Designing a minibinder against a phage head-tail adaptor

The chemical problem at this site is how to cover a mixed surface with a helical protein. Aromatic and aliphatic side chains, which favor burial, lie among charged groups and backbone amides, which need either water or a polar partner. The target is a phage head-tail adaptor from a Gammaproteobacteria bacterium, and the binder has 72 residues. All structures and outcomes here come from computational prediction, with no experimental check.

Target sequence: MSFDALLIHICNIGALTQGVGDAYGLPAETFPASYTDQECRIMANAGKEVKVGAEVYISDWTLFLPDDITVDEQDRISNIRLRSDSTVIDAGTYEVIKVIPRSDGVDEHHKELALRKVD

Starting binder: QSLEELQKKTDDFAQYIFDFLMEQYKEFLKDPSPENRKLMKSIKADLEDLARNFPFLKDQYEEFYEEYMANN

The two are predicted to dock like this:
Amino acid sequence: MSFDALLIHICNIGALTQGVGDAYGLPAETFPASYTDQECRIMANAGKEVKVGAEVYISDWTLFLPDDITVDEQDRISNIRLRSDSTVIDAGTYEVIKVIPRSDGVDEHHKELALRKVD
Amino acid sequence: QSLEELQKKTDDFAQYIFDFLMEQYKEFLKDPSPENRKLMKSIKADLEDLARNFPFLKDQYEEFYEEYMANN
């Protein structure tokens, strides 16, 4: 069985890009697509309840990517779907909080992303 | 990279995913709200699929399955 069989989801990746600010303003942030329908594997994180006022958010997602995908913290992940038929898993947009390269002792094997919802 | 090295990397990743799912299942089991039970059921399906595609995981899945049936 191949490595590709483990990547059962797809997502869009938007790379944080800071535009030119005006003379007295802050640079605009944009997230132009760096990858569309990128193969990945999403898994729910357990056990983290985050209270914001009276609301409780139950979990964030962990996303696995191939080692050759360029992604950095503060990038955006969106449009998470099943790879097989594009069934929506999550239509929202997530911020990449942490990128963990995982190694086999010689080369990077895959990337593990911690995600939290934005908007 | 040889085919043997690529297969080992693939098997190691499959084991890593299996172990990650097992840890998340255990965390959800500590607080089995209706939403967490839905995620536990999804995890069970994922582990089953992994064991189907990677036979070296079958014994581990069978141990999980017995525990799953005892708690659900």
């Amino acid at each position: 069985m191949s490595f590709d069989a483990l990547l059962i989801h797809i997502c869009n990746i938007g790379a944080l890009t800071q535009g030119v600010g005006d003379a007295y303003g802050l640079p605009a942030e944009t997230f132009p697509a760096s990858y569309t329908d990128q193969e990945c594997r999403i898994m729910a994180n357990a056990g983290k309840e985050v209270k914001v006022g009276a609301e409780v958010y139950i979990s964030d997602w962990t996303l696995f990517l191939p080692d050759d995908i360029t992604v950095d913290e503060q990038d955006r992940i969106s449009n998470i779907r099943l790879r097989s038929d594009s069934t929506v898993i999550d239509a929202g947009t997530y911020e990449v909080i942490k990128v963990i390269p995982r190694s086999d002792g010689v080369d990077e094997h895959h990337k593990e992303l911690a995600l939290r919802k934005v908007d | 990279q040889s085919l043997e090295e690529l297969q080992k990397k693939t098997d190691d990743f499959a084991q890593y995913i299996f172990d990650f799912l097992m840890e998340q299942y255990k965390e959800f089991l500590k607080d089995p709200s209706p939403e967490n039970r839905k995620l536990m059921k999804s995890i069970k399906a994922d582990l089953e699929d992994l064991a189907r595609n990677f036979p070296f995981l079958k014994d581990q899945y069978e141990e999980f399955y017995e525990e799953y049936m005892a708690n659900n």

In the starting model, the binder's first helix runs from the target's N-terminus across its strands to the loop carrying target N45 and A46. The second helix and a following loop add further contacts. Each round makes substitutions in the parent, the best design so far, and is judged against it.

1. Q7Y + K9S + Q24W is expected to reduce affinity. In the parent, binder Q7 and Q24 hydrogen-bond to the backbone of target M1 and A46, respectively, while binder K9 lies against target H109. The variant cannot be docked reliably, so its contacts are unknown. Replacing both glutamines with bulky rings may sacrifice those bonds, but no single substitution can be blamed.

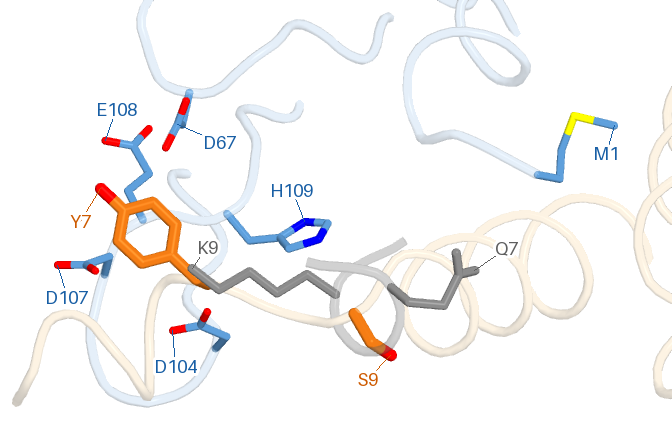
K9S and Q7Y, overlaid on the parent's pose near target M1, D104 and H109, with old side chains gray, new ones orange and target residues blue. Each close-up shows one of several predicted models, with close polar atoms joined by dashes; the description keeps to bonds found in a majority of the models.

2. D31Y leaves predicted affinity essentially unchanged. This binder loop position makes no lasting contact with the target as either aspartate or tyrosine, so the ring presumably has nothing to bury itself against. The parent stays.

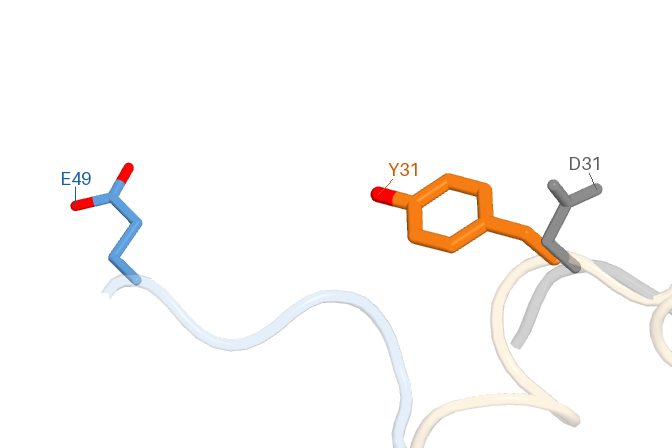
D31Y, shown with target E49.

3. With E35S, predicted affinity is about the same. Neither side chain at this position in the second helix engages the target consistently. Elsewhere, binder K9 loses its packing against target H109 at no evident cost. The serine is not kept.

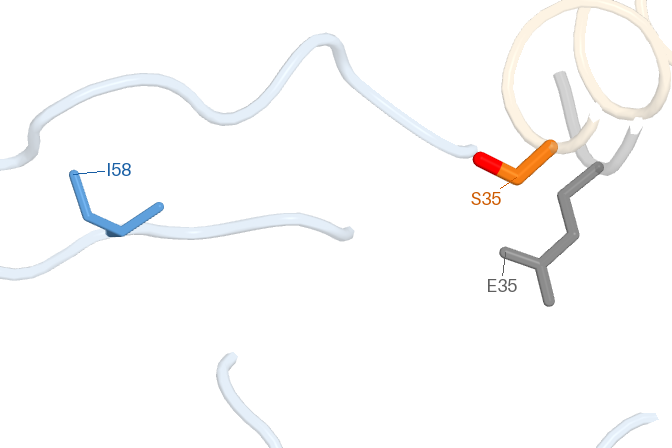
E35S, shown with target I58.

4. L39H is expected to enhance affinity. Leucine and histidine both rest against target A44 from the second helix, and binder F28 now reaches A44 as well. A flat, partly polar ring may suit this loop better than a branched hydrocarbon, although the small change in contacts does not establish why. H39 is carried forward.

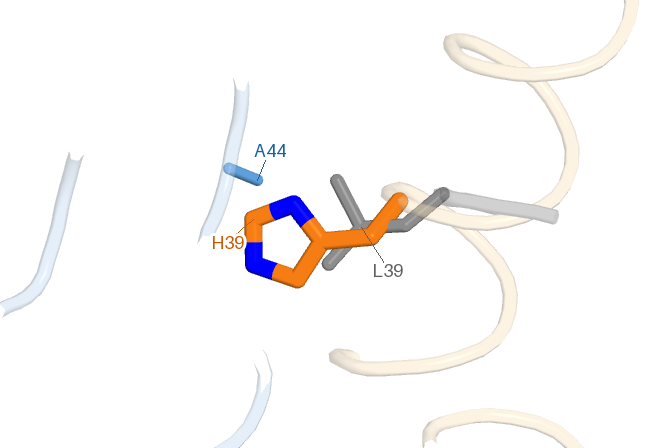
L39H beside target A44.

5. Predicted affinity is much lower with T10K + L21M + F28I, and no dependable pose emerges. All three positions lie on the first helix's binding face: T10 against target S2 and F3, L21 against target M43, and F28 along target A44 to A46. A long, charged lysine could crowd the N-terminal site, and isoleucine offers less surface than phenylalanine, but these effects cannot be separated.

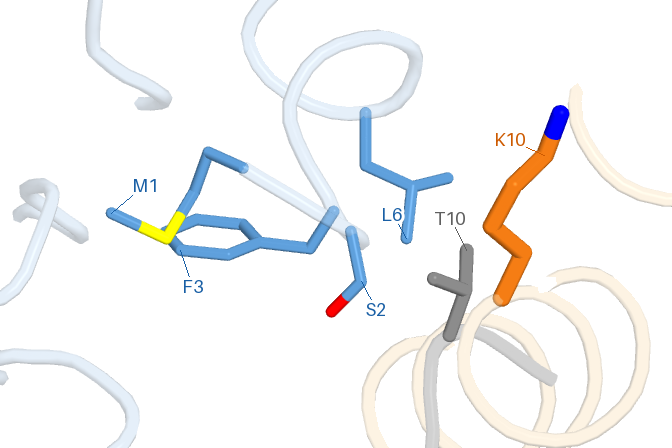
T10K among target M1, S2, F3 and L6.

6. E27R is expected to reduce affinity. The glutamate simply rests against target A46. Arginine keeps that contact and adds hydrogen bonds to the backbone of target A46 and G47, while binder H39 reaches target W61. The contacts do not explain the loss, though immobilizing and desolvating a flexible arginine may cost more than such bonds return. E27 stays.

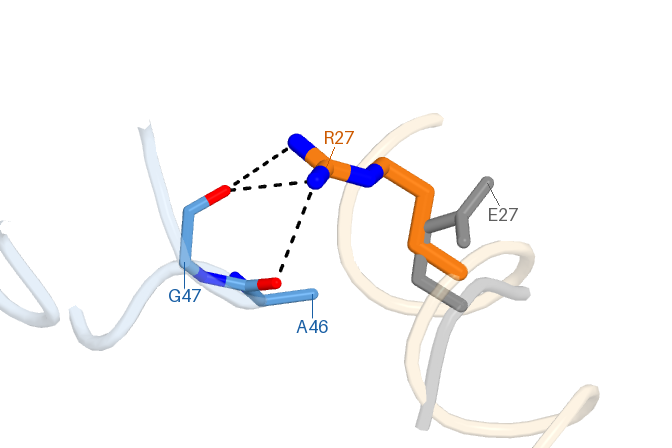
E27R beside target A46 and G47.

7. K9R gives a higher predicted affinity. In the current parent, the lysine forms a salt bridge with target D104. Arginine keeps it, adds a bridge to target D107 and leans against target V106; binder H39 also gains contact with target W61. The broad guanidinium group can share its charge among several carboxylates, which plausibly suits this acidic loop. R9 joins the parent.

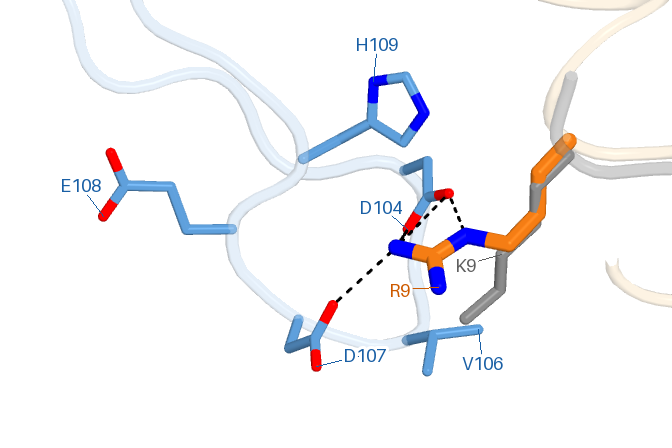
K9R with target D104, V106, D107, E108 and H109.

8. F13Q is expected to reduce affinity sharply. The phenylalanine sits in the first helix amid target F3, L6, F64, H109 and H110, whereas glutamine reaches only F3 and H109. Binder R9 also loses target V106, and a hydrogen bond gained between binder Y16 and target R102 does not compensate. A polar amide probably cannot replace the ring that fills this largely nonpolar hollow.

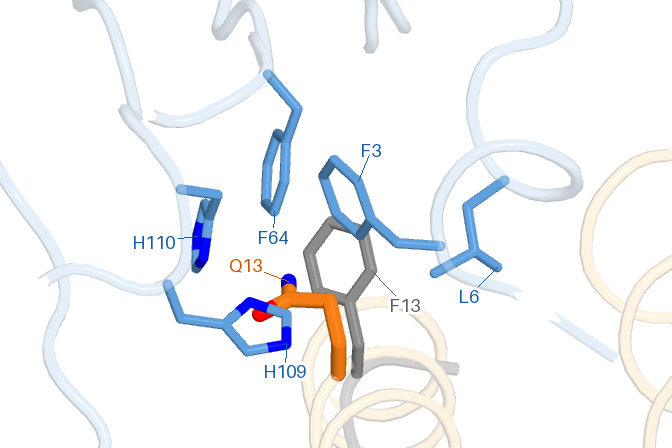
F13Q surrounded by target F3, L6, F64, H109 and H110.

9. With T10A + I17L + Y25F, predicted affinity is much higher. Alanine gives up the threonine's hydrogen bond to the backbone of target F3 but nestles against both S2 and F3. Leucine retains the isoleucine's contacts with target L6, R41 and F64 and extends to M43. Binder position 25 stays off the interface.

Binder R9 also changes partners, leaving target D104, V106 and D107 to lie against F3, form a salt bridge with D67 and hydrogen-bond to the H109 backbone. The helix may be seating more snugly, helped by the strong helical preference of alanine and leucine. The credit belongs to the set, and all three are carried forward.

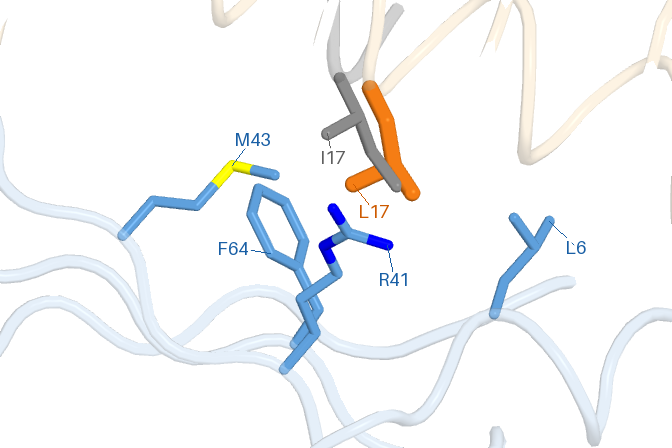
I17L with target L6, R41, M43 and F64.

10. Predicted affinity falls steeply with Q7R + F20M + Q24S. Binder Q7 only grazes target M1 in this parent, and arginine finds no regular partner. Methionine keeps the phenylalanine's contacts with target M43 and F64 but loses T62. Serine merely brushes target A44 and N45, without the glutamine's hydrogen bond to the A46 backbone. The binder shifts, and its R9 lets go of target F3, D67 and H109. Weaker anchoring along the helix is a reasonable reading, though each substitution's share is unknown.

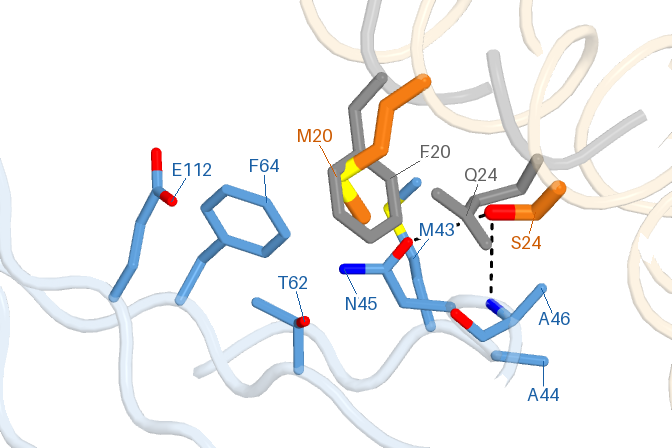
F20M and Q24S near target M43, A44, N45, A46, T62 and F64.

11. R9F + A10V + F28S is expected to reduce affinity greatly, and the model cannot place this variant with confidence. Phenylalanine cannot reproduce the arginine's salt bridge to target D67, valine adds bulk beside target S2 and F3, and serine removes the ring covering target A44 to A46. Any or all of these could be responsible.

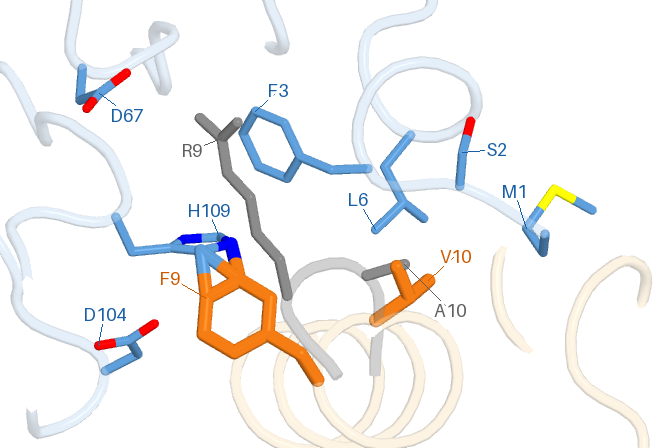
R9F and A10V near target S2, F3, D67 and H109.

12. Predicted affinity is higher with I43H. The isoleucine, in the binder's second helix, has no persistent target contact. Histidine lies against target A44 and hydrogen-bonds to its backbone. The gain probably comes from a fairly rigid side chain supplying both packing and a polar partner at a previously idle position. H43 enters the parent.

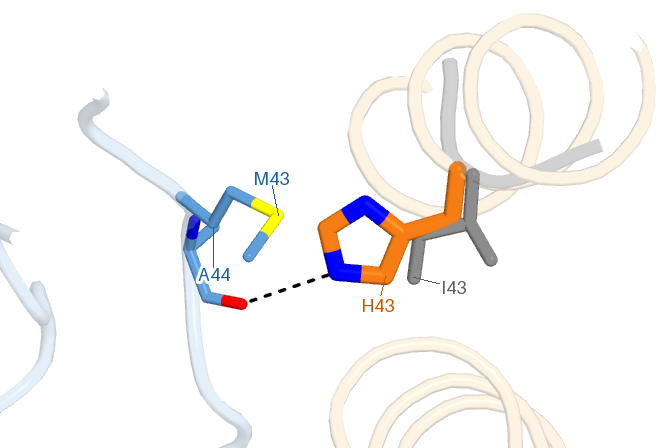
Binder substitution I43H beside target M43 and A44.

13. D46P lowers predicted affinity. The binder's aspartate forms a salt bridge with target R41, which proline only skims. Binder L17 also loses target M43, and binder H43 no longer packs against target A44. Proline both removes the charge and tends to distort a helix, so either effect could underlie the loss. D46 is retained.

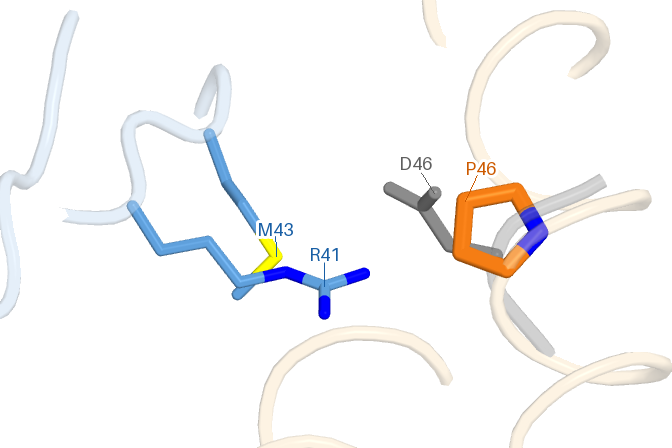
Binder substitution D46P near target R41 and M43.

14. Y16K is expected to have little effect on affinity. The tyrosine, in the first helix, lies against target F64, R102 and H110 and hydrogen-bonds to R102 and E112. Lysine keeps only H110, and binder Q7 loses its bond to the backbone of target M1. Binder F20 gains target A44 and N45, which may offset these losses. The parent is unchanged.

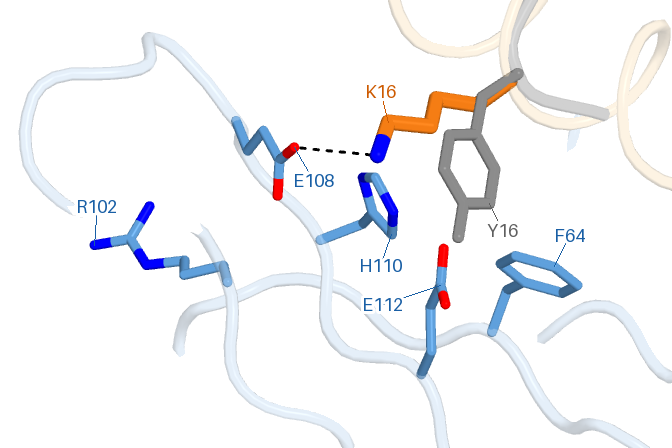
Y16K with target F64, R102, H110 and E112.

15. Y16L likewise leaves predicted affinity about level. Leucine touches target F64 and H110 but cannot make the tyrosine's hydrogen bonds, and binder F20 again picks up target A44. Together with the lysine result, this suggests that the bonds to target R102 and E112 add little net stability, perhaps because water serves those residues equally well. Y16 remains.

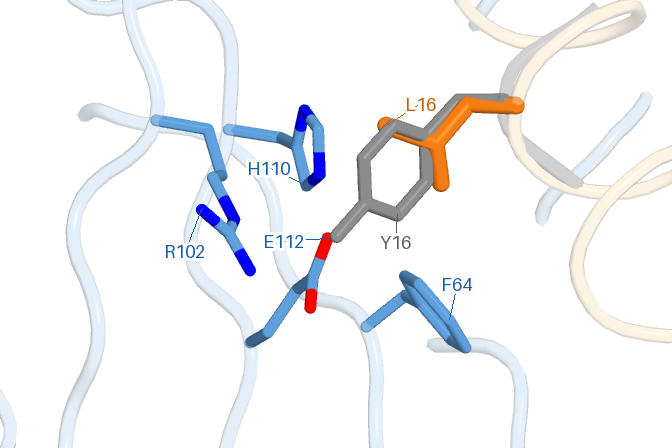
Y16L with target F64, R102, H110 and E112.

16. For A14L, predicted affinity is far lower. Alanine makes only glancing contact with target L6, and leucine packs against it properly. However, binder R9 abandons target F3, D67 and H109 and returns to a salt bridge with D104. The extra bulk may wedge the first helix out of its preferred seat, gaining a local contact at the expense of the wider fit.

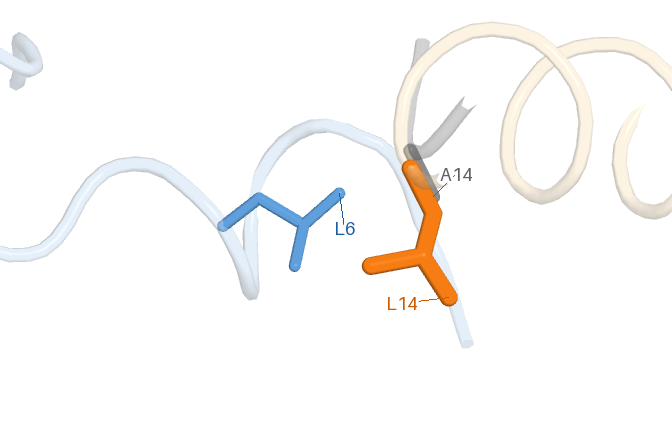
A14L beside target L6.

17. D12Q produces no appreciable change in predicted affinity. The binder's aspartate sits near the similarly charged target D104, and glutamine removes that pairing while lightly touching D104 and H109. Binder F20 gains target A44 and N45, but binder Y16 loses target F64 and its bond to E112. Either the changes cancel or the repulsion is mild, and the glutamine is not adopted.

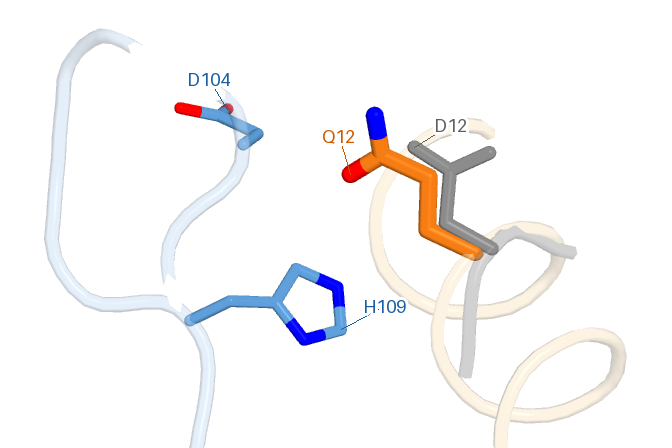
D12Q near target D104 and H109.

18. R9L + A14K + F28P is expected to reduce affinity severely, and yields no trustworthy complex. Leucine removes the charge paired with target D67. Lysine puts a long, charged chain beside target L6, where leucine was already unfavorable. Proline replaces the ring over target A44 to A46 and may disturb the first helix. Each is a plausible liability, but they are tested together.

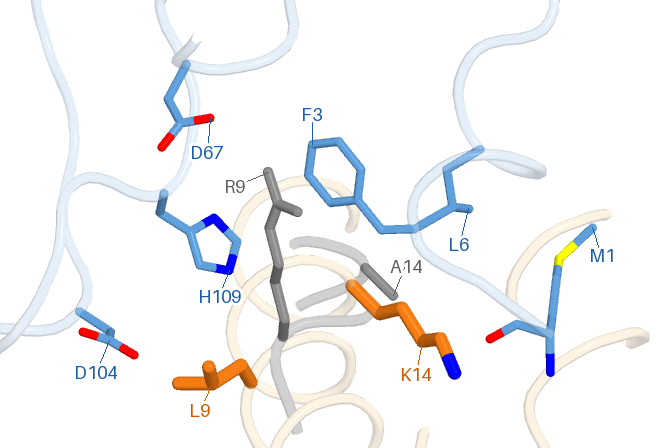
R9L and A14K, overlaid on the parent's pose near target F3, L6, D67 and H109.

19. With D12S, predicted affinity is much the same. Serine removes the negative charge near target D104 and rests against target H109. Since neither neutral replacement helps, the like-charge pairing probably costs little, perhaps because solvent screens it. D12 stays.

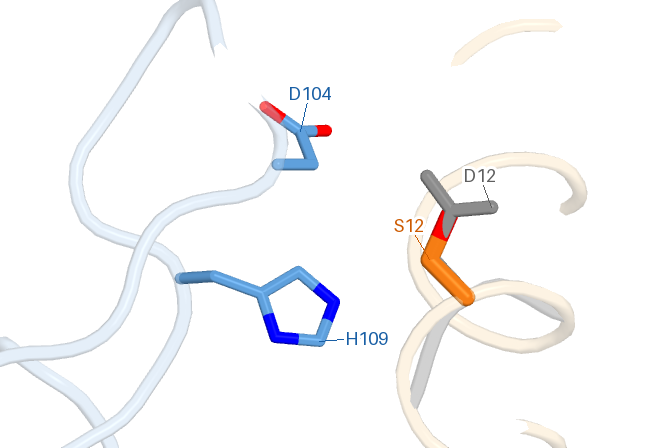
D12S near target D104 and H109.

The best design overall comes from round 12 and carries K9R + T10A + I17L + Y25F + L39H + I43H. Its interface is modelled with confidence, and its predicted affinity is much higher than that of the starting binder.

Final binder: QSLEELQKRADDFAQYLFDFLMEQFKEFLKDPSPENRKHMKSHKADLEDLARNFPFLKDQYEEFYEEYMANN

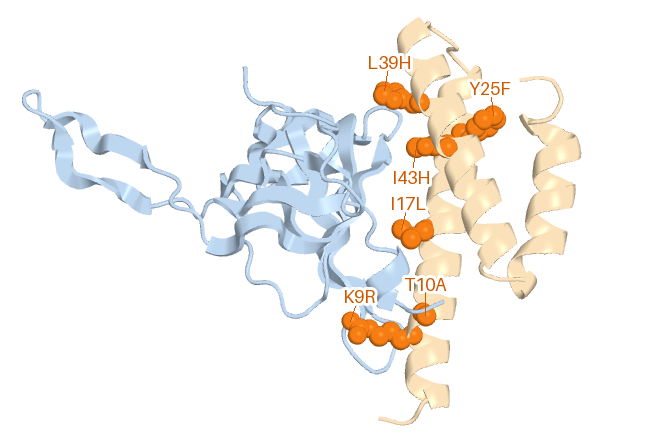
The final complex, with the target pale blue, the binder pale orange and side chains that differ from the start shown as orange spheres.

For this target, the predictions favor a closely seated helix with a nonpolar face. Binder F13 fills the hollow around target F3, L6 and F64, and L17, F20 and L21 continue the strip over target M43. The case for an aromatic ring at binder position 13 and a small residue at 14 rests on single substitutions. Support for A10 and L17, and for keeping F20, L21, Q24 and F28, comes only from combined changes.

Around that strip, the predictions favor particular polar partners: arginine at binder position 9 near the target's aspartates, aspartate at 46 opposite target R41, and histidines at 39 and 43 against target A44. Binder positions 12, 16, 31 and 35 tolerate the replacements tried without benefiting from them. The changes to avoid are a polar amide at binder position 13, added bulk at 14, arginine at 27 and proline at 46. Extra contacts alone are a poor guide, and each should be weighed against how well the rest of the helix stays seated.